Scientist: The target is a MarR-family transcriptional regulator from the bacterium Hirschia, possibly only one domain of it. The binder is a 65-residue minibinder.
Target sequence: MDAKFDQNVLPWIGRIERQFSILMKEALAPLDLTYPEFRLVGVLWGEEEGHPQKYLAARLGLDASAVSVTLKSLEKNKIVERVRDQNDARIVRVKCAPKAYEMTQVLSAHSEQEMSATSGFSDTEKQQLLQLLTRVSQNLSQKTGLL
Starting design: MSKLTKAEREEQKKYLKAQMSELQEKIDKAEAEGNEELARELRRIGAIINKVYEKIVKQGKEDEQ

In silico complex, binder last:
């Protein structure tokens, strides 16, 4: 019943994510980074002030314990650091440490793969896809209570 | 803010410079192929790396004073 499986949205989303994970495996291996770690550093990339942990959870669609585990690993490997907010010392922010910028070639490779995945799409097709995926995510966020 | 020693700053500057050079080659290729969307994304990555490089240079000047 493969044809009916192909008519559902969520199996395709899962397949696409796994395909990106495979494509990124070679680029991530020299840095000893997992795909979840790469995704988290990507949210922090170039963000001078960094972000609170709860922001990272929301942006990644992950619960707090999953983000905490990933951050512990990245901090141990000196890829991220925790700093206190300048204006409110009760707020702890996460930001890239200098070692994170060794990822530059991984990020450029990721950009190449993203562009290749929609090769031949019109601007309208890309916009429609993004809008529909956003709506799917919003519907799910209402049910999970995340965000 | 993590502070780097003089040796660490020089090593990081050398590494970032090599990465900027390699990234520029990818930008040039994307432009030559007419892939403006990719070129724009690669330029965005390059701008961030350049800012990091300049901050390391600034830290070195401050330590010398």
């Amino acid at each position: 019943m493969d044809a009916k499986f192909d008519q559902n949205v969520l199996p395709w989303i899962g397949r696409i994510e796994r395909q990106f994970s495979i494509l990124m495996k070679e680029a991530l291996a020299p840095l000893d980074l997992t795909y979840p770690e790469f995704r988290l550093v990507g949210v922090l990339w170039g963000e001078e002030e960094g972000h609170p942990q709860k922001y990272l959870a929301a942006r990644l669609g992950l619960d707090a314990s999953a983000v905490s585990v990933t951050l512990k690993s990245l901090e141990k490997n000196k890829i991220v650091e925790r700093v206190r907010d300048q204006n409110d010392a009760r707020i702890v922010r996460v930001k890239c440490a200098p070692k994170a910028y060794e990822m530059t070639q991984v990020l450029s490779a990721h950009s190449e793969q993203e562009m290749s995945a929609t090769s031949g799409f019109s601007d309208t097709e890309k916009q429609q896809l993004l809008q529909l995926l956003t709506r799917v995510s919003q519907n799910l966020s209402q049910k999970t209570g995340l965000l | 803010m993590s502070k780097l020693t003089k040796a660490e700053r020089e090593e990081q500057k050398k590494y970032l410079k090599a990465q900027m050079s390699e990234l520029q080659e990818k930008i040039d290729k994307a432009e030559a192929e007419g892939n403006e969307e990719l070129a724009r994304e690669l330029r965005r990555i390059g701008a961030i790396i350049n800012k990091v490089y300049e901050k390391i240079v600034k830290q070195g000047k401050e330590d010398e004073q």
How does the starting design sit?

Colleague: Two binder helices lie against the target, mostly along its helical stretch from P98 to M115. On binder helix 1, Q12, Y15, Q19 and K26 make polar contacts, K26 through a salt bridge with target E112. On binder helix 2, L38, L42, I45, I48, I49 and V52 supply greasy packing, while E37 and K55 form salt bridges with target K126 and E48. In the binder's leading loop, L4 rests on target P98. All of this, structures and binding changes alike, comes from computation, and no experiment has confirmed it.

Scientist: Start with I49→A. I49 is on binder helix 2, against target W45, Y101 and T104. What does trimming it do?

Colleague: Predicted binding is improved, so A49 is carried forward. The alanine keeps only a slight touch on target T104, yet binder Q19 now H-bonds to the backbone of T104 and L16 packs on Y101. The binder's S2 loses its backbone H-bond to E81. My inference is that a small side chain lets the neighbors settle closer.

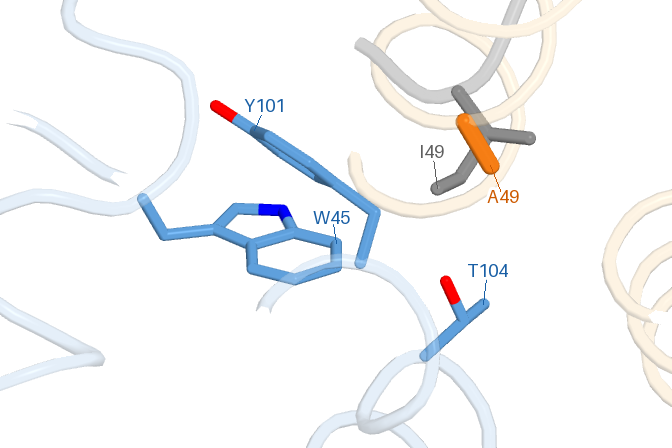
I49→A with target residues W45, Y101 and T104; the old side chain is gray, the new one orange and the target's residues blue. Throughout, dashed lines are the polar contacts of just the one model drawn; the description keeps to bonds found in a majority of the models.

Scientist: Next, Q19→A + I48→S + K51→R. Q19 is mid-helix 1, H-bonded to the backbone of target E102, T104 and Q105. I48 packs on target W45 and G46, and K51 sits near target E48.

Colleague: Computed binding goes up, and all three edits join the best design so far. A19 gives up the H-bonds but still packs on target T104 and Q105. S48 keeps its contact with W45, and R51 forms a salt bridge with E48, a sensible match of opposite charges. Binder I45 also gains contacts with target W45. The edits came together, so none can be credited alone.

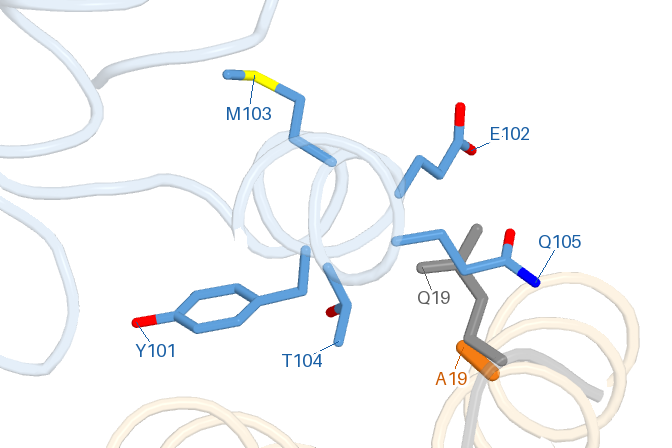
Q19→A near target residues Y101, E102, M103, T104 and Q105.

Scientist: What about A19→G + L23→E + I45→R? A19 and L23 are on helix 1, near target T104 and S108. I45, on helix 2, packs on target W45 and L107.

Colleague: This design is predicted to diminish binding by a large margin, so the edits are dropped. The model no longer places the binder reliably, which leaves no new contacts to read. A likely factor is the swap of two greasy side chains for charged ones, though the trio can't be separated.

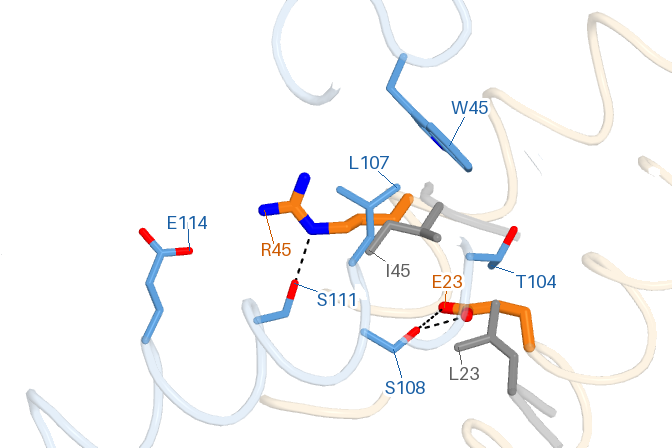
I45→R and L23→E with target residues W45, T104, L107, S108, S111 and E114.

Scientist: Now Q12→F alone. Q12 is near the start of helix 1, and its side chain H-bonds to the backbone of target P98.

Colleague: Predicted binding is strongly reduced, and Q12 stays. The H-bond goes, but F12 packs on target P98, Y101 and E102, so the contact list looks richer and doesn't explain the drop. Perhaps the large ring is simply too bulky here.

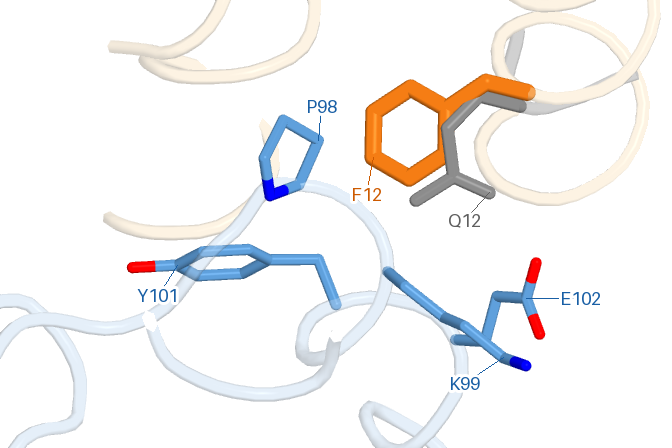
Q12→F with target residues P98, K99, Y101 and E102.

Scientist: And the same position with a different residue, Q12→L + L42→H? L42 is on helix 2, packed on target S108.

Colleague: That pair is predicted to boost binding, and both edits are kept. L12 packs on target P98 without any H-bond, so losing that bond can't by itself be what hurts at this position. H42 still packs on S108 and now also reaches E112, where a polar ring is plausible beside an acid. Which edit matters more is unknown.

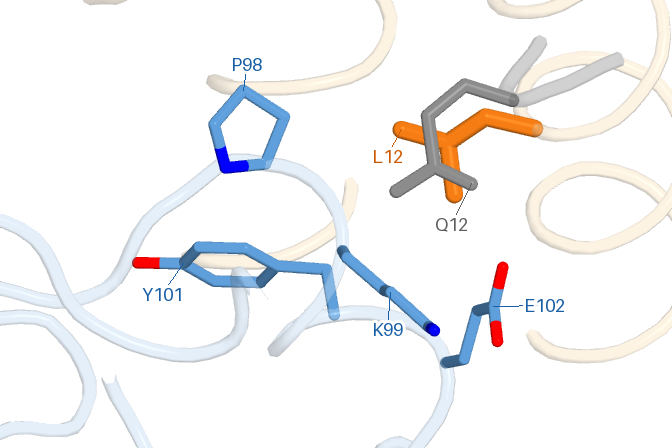
Q12→L with target residues P98, K99, Y101 and E102.

Scientist: Turn to the loop: L4→F. L4 rests on target P98.

Colleague: Computed binding goes down, so the best design so far keeps L4. F4 still packs on P98 and adds K99, so the contacts alone don't account for the loss. As with F12, the ring's size may be the problem, but that is a guess.

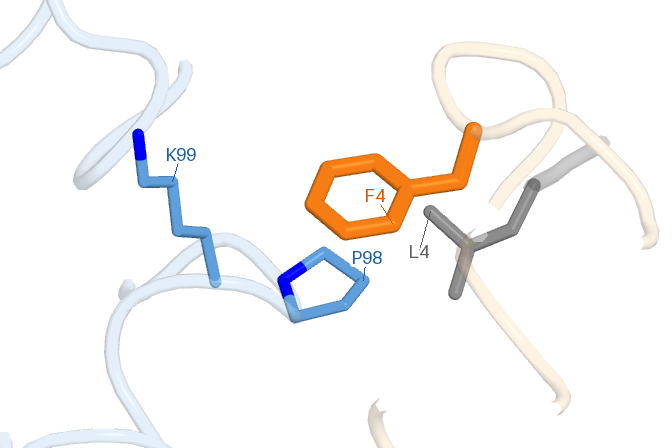
L4→F with target residues P98 and K99.

Scientist: Then V52→M, toward the end of helix 2, where V52 packs on target Y101.

Colleague: Predicted binding is improved, and M52 is carried forward. The longer side chain covers target P98 as well as Y101. Elsewhere, the binder's S2 regains its backbone H-bond to E81, and the side chain of S48 H-bonds to the backbone of G46. This was a single edit, so the gain belongs to it, most likely through the added greasy reach.

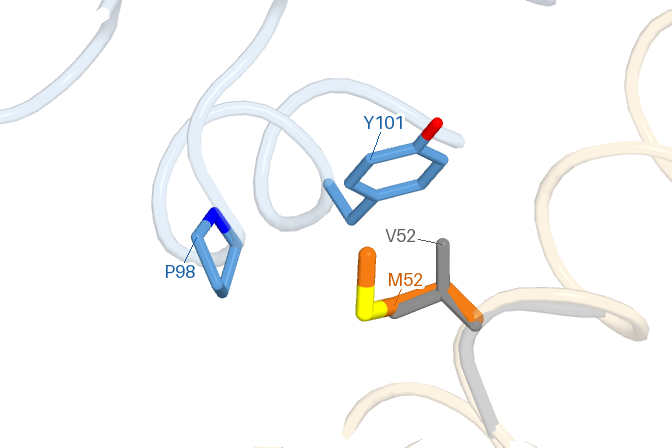
V52→M with target residues P98 and Y101.

Scientist: Here is a charge reversal, E37→K. E37, at the start of helix 2, packs on target M115 and forms a salt bridge with target K126.

Colleague: Predicted binding is essentially unchanged, so E37 stays. K37 still packs on M115 but loses the salt bridge, and its charge now matches that of K126. The flat result suggests that this salt bridge adds little to the prediction.

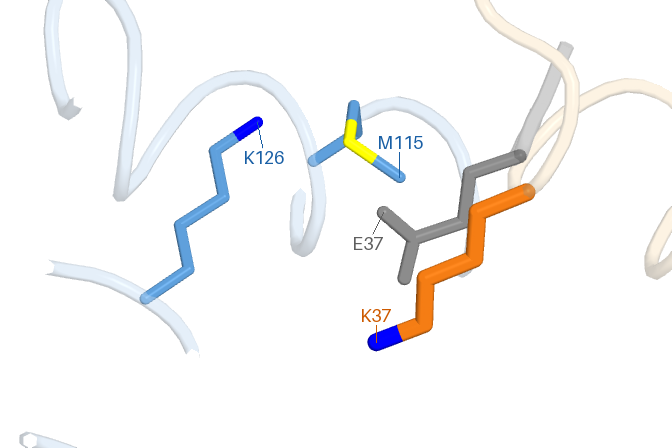
E37→K with target residues M115 and K126.

Scientist: How about Y15→K + A19→Q + M52→K? Y15, on helix 1, H-bonds to the backbone of target E102 and Q105 and packs on E102, T104 and Q105.

Colleague: Computed binding goes down sharply, and none of the three is kept. Again the model can't settle on a placement, so there are no new contacts to compare. Two lysines replace a tyrosine and a methionine that both had packing roles, which may matter, but the edits can't be told apart.

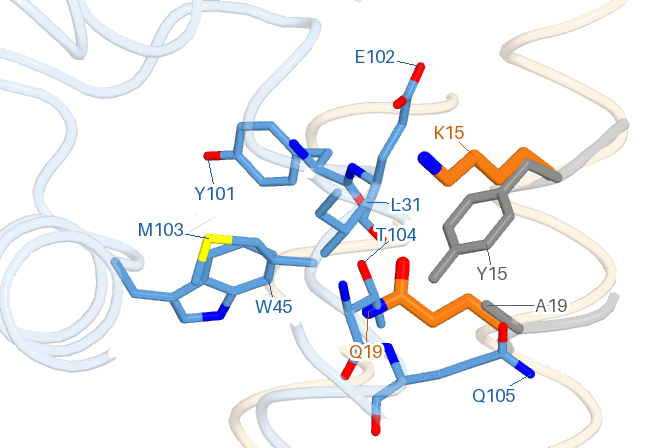
Y15→K and A19→Q, laid onto the earlier design's pose, with target residues L31, W45, Y101, E102, M103, T104 and Q105.

Scientist: Next is L16→V + L38→K. L16 lightly touches target Y101 and T104 from helix 1, and L38 packs on target S111, E112 and M115 from helix 2.

Colleague: Predicted binding is greatly reduced, and both leucines remain. K38 holds on to M115 but no longer packs on S111 or E112. Binder Y15 also loses its H-bonds to E102 and Q105, while H42 gains H-bonds to S108 and E112 that evidently don't compensate. Putting a charge where a greasy side chain packed is a plausible cause, though V16 may contribute.

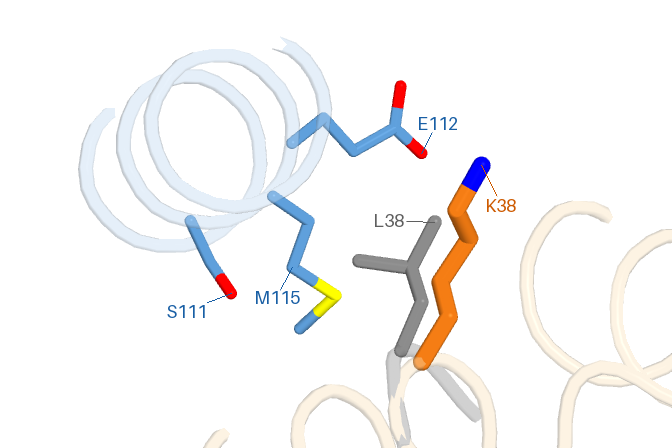
L38→K with target residues S111, E112 and M115.

Scientist: Y15→K again, this time in Y15→K + S48→T + M52→Y. S48 packs on target W45 and H-bonds to Y101 and the backbone of G46.

Colleague: This design is also predicted to diminish binding, and the best design so far stands. K15 forms a salt bridge with target E102 but loses the tyrosine's H-bonds and its packing on T104 and Q105. T48 keeps only W45, while Y52 still packs on P98 and Y101. One new salt bridge probably doesn't replace what the tyrosine did, but the other two edits blur that reading.

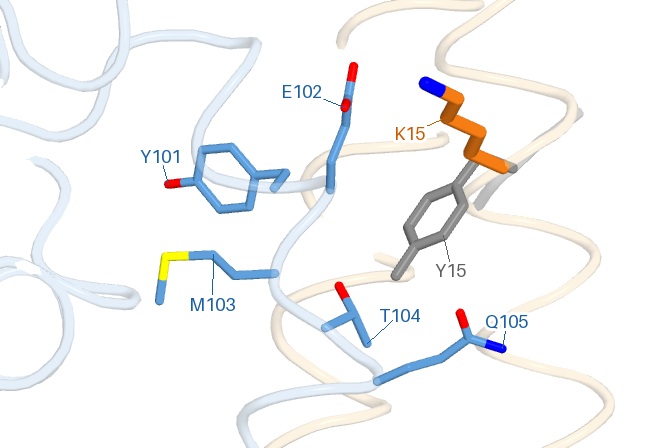
Y15→K with target residues Y101, E102, M103, T104 and Q105.

Scientist: What of K26→E + E37→Y? K26, late in helix 1, H-bonds to target S108 and pairs with target E112.

Colleague: Computed binding falls heavily, so K26 and E37 are retained. The whole binder shifts: E26 ends up against target Q127 and Y37 against T134. An acid at 26 would face the acidic E112, so repulsion may drive the shift, though Y37 changed at the same time.

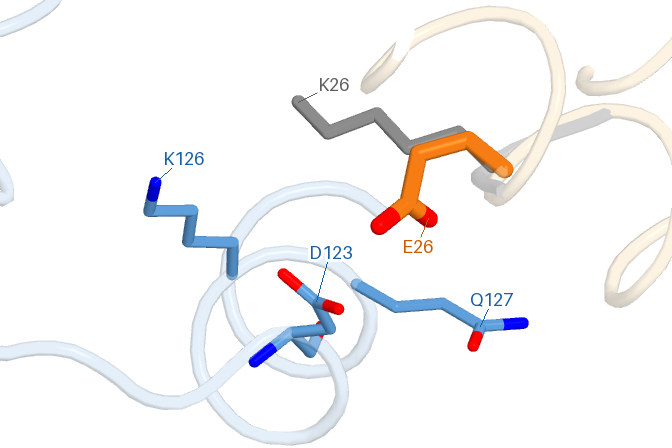
K26→E, with the old binder laid onto the new pose, and target residues D123, K126 and Q127.

Scientist: And L4→V + E37→W, one edit in the loop and one on helix 2?

Colleague: There is no real change in predicted binding, and neither edit is adopted. V4 still packs on target P98. W37 loses the salt bridge with K126 but packs on S111, E114 and M115, while S48 loses its H-bond to the backbone of G46. Gains and losses may cancel; the contacts can't settle it.

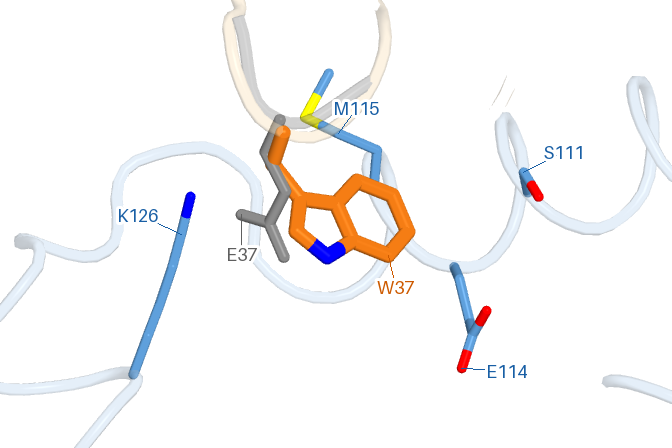
E37→W with target residues S111, E114, M115 and K126.

Scientist: Back to position 49 with A49→M. The alanine sits close to target W45, Y101 and T104.

Colleague: Predicted binding drops by a large amount, so A49 stays. M49 packs on T104, but the binder's S2 loses its H-bond to E81, and Y15 loses both its H-bond to the backbone of Q105 and its packing there. With I49→A in mind, the likely reading is that bulk at 49 pushes other contacts out of place.

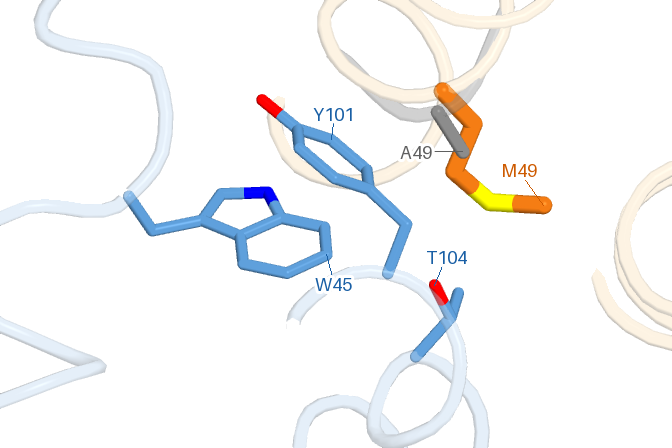
A49→M with target residues W45, Y101 and T104.

Scientist: Now three on helix 2: H42→Y + S48→F + R51→Q.

Colleague: Predicted binding is reduced, and all three are left out. Y42 keeps its packing and gains an H-bond to target E112. F48 packs on W45 and G46 but loses the serine's H-bonds, and Q51, being uncharged, loses the salt bridge with E48. Packing by K26 and L38 on E112 also disappears. The lost charge pair is a reasonable suspect, not a proven one.

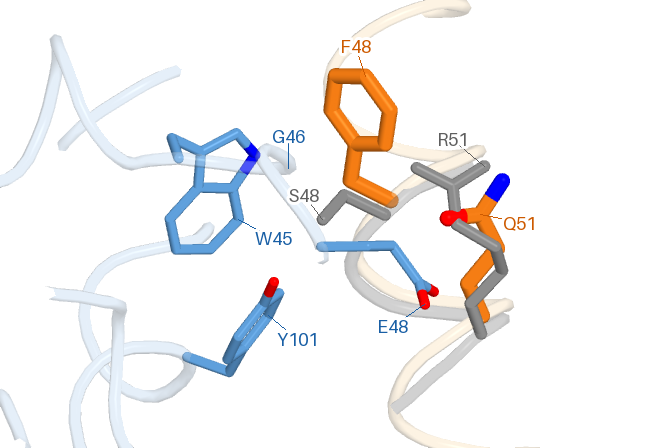
S48→F and R51→Q with target residues W45, G46, E48 and Y101.

Scientist: And L23→S, on helix 1, where L23 packs on target S108?

Colleague: Computed binding goes down by a wide margin, and L23 is kept. S23 hardly reaches S108, K26 loses its H-bond there, I45 loses its packing on S108, and the binder's S2 loses its H-bond to E81. H42 gains an H-bond to E112. This edit stands alone, so the loss is its own, probably because a small polar side chain can't fill the leucine's greasy role.

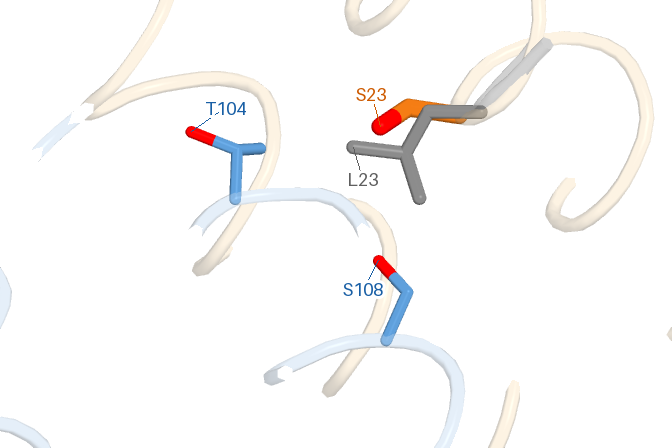
L23→S with target residues T104 and S108.

Scientist: So which design comes out on top?

Colleague: The one carrying Q12→L, Q19→A, L42→H, I48→S, I49→A, K51→R and V52→M. Its predicted binding is far better than the starting design's, and the model places its interface with confidence.
Best design overall: MSKLTKAEREELKKYLKAAMSELQEKIDKAEAEGNEELAREHRRIGASANRMYEKIVKQGKEDEQ

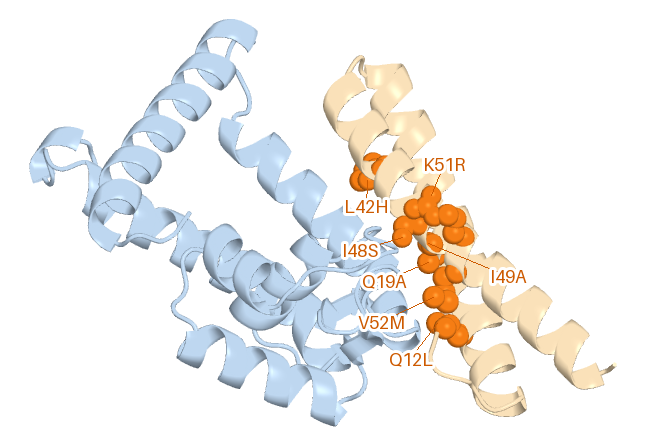
The whole final complex, with the target in pale blue, the binder in pale orange and the side chains that differ from the start as orange spheres.

Scientist: What does this target want from a binder, then?

Colleague: The predictions favor a greasy core with polar contacts around it. The clearest evidence comes from single edits: keep leucine at 23, a small alanine at 49, and a long, greasy methionine at 52 to cover target P98 and Y101. At 12, leucine is favored alongside H42, while phenylalanine is strongly disfavored. At 4, leucine does better than phenylalanine, and valine looks tolerable.

Other positions carry more doubt, because their edits came in groups. The predictions favor tyrosine at 15, alanine at 19, leucine at 38, histidine at 42, isoleucine at 45 and serine at 48. They also favor positive charge at 26 and 51, facing target E112 and E48. Position 37 is forgiving: lysine there changes nothing, and tryptophan, tried with V4, doesn't either.

What to avoid is bulk at 49, large rings at 4 and 12, and polar or charged side chains where leucine 23 packs. Charge at 38, 45 or 52 also looks risky. And a longer contact list isn't proof of a better design: F4, F12 and M49 all gain packing, yet predicted binding falls each time.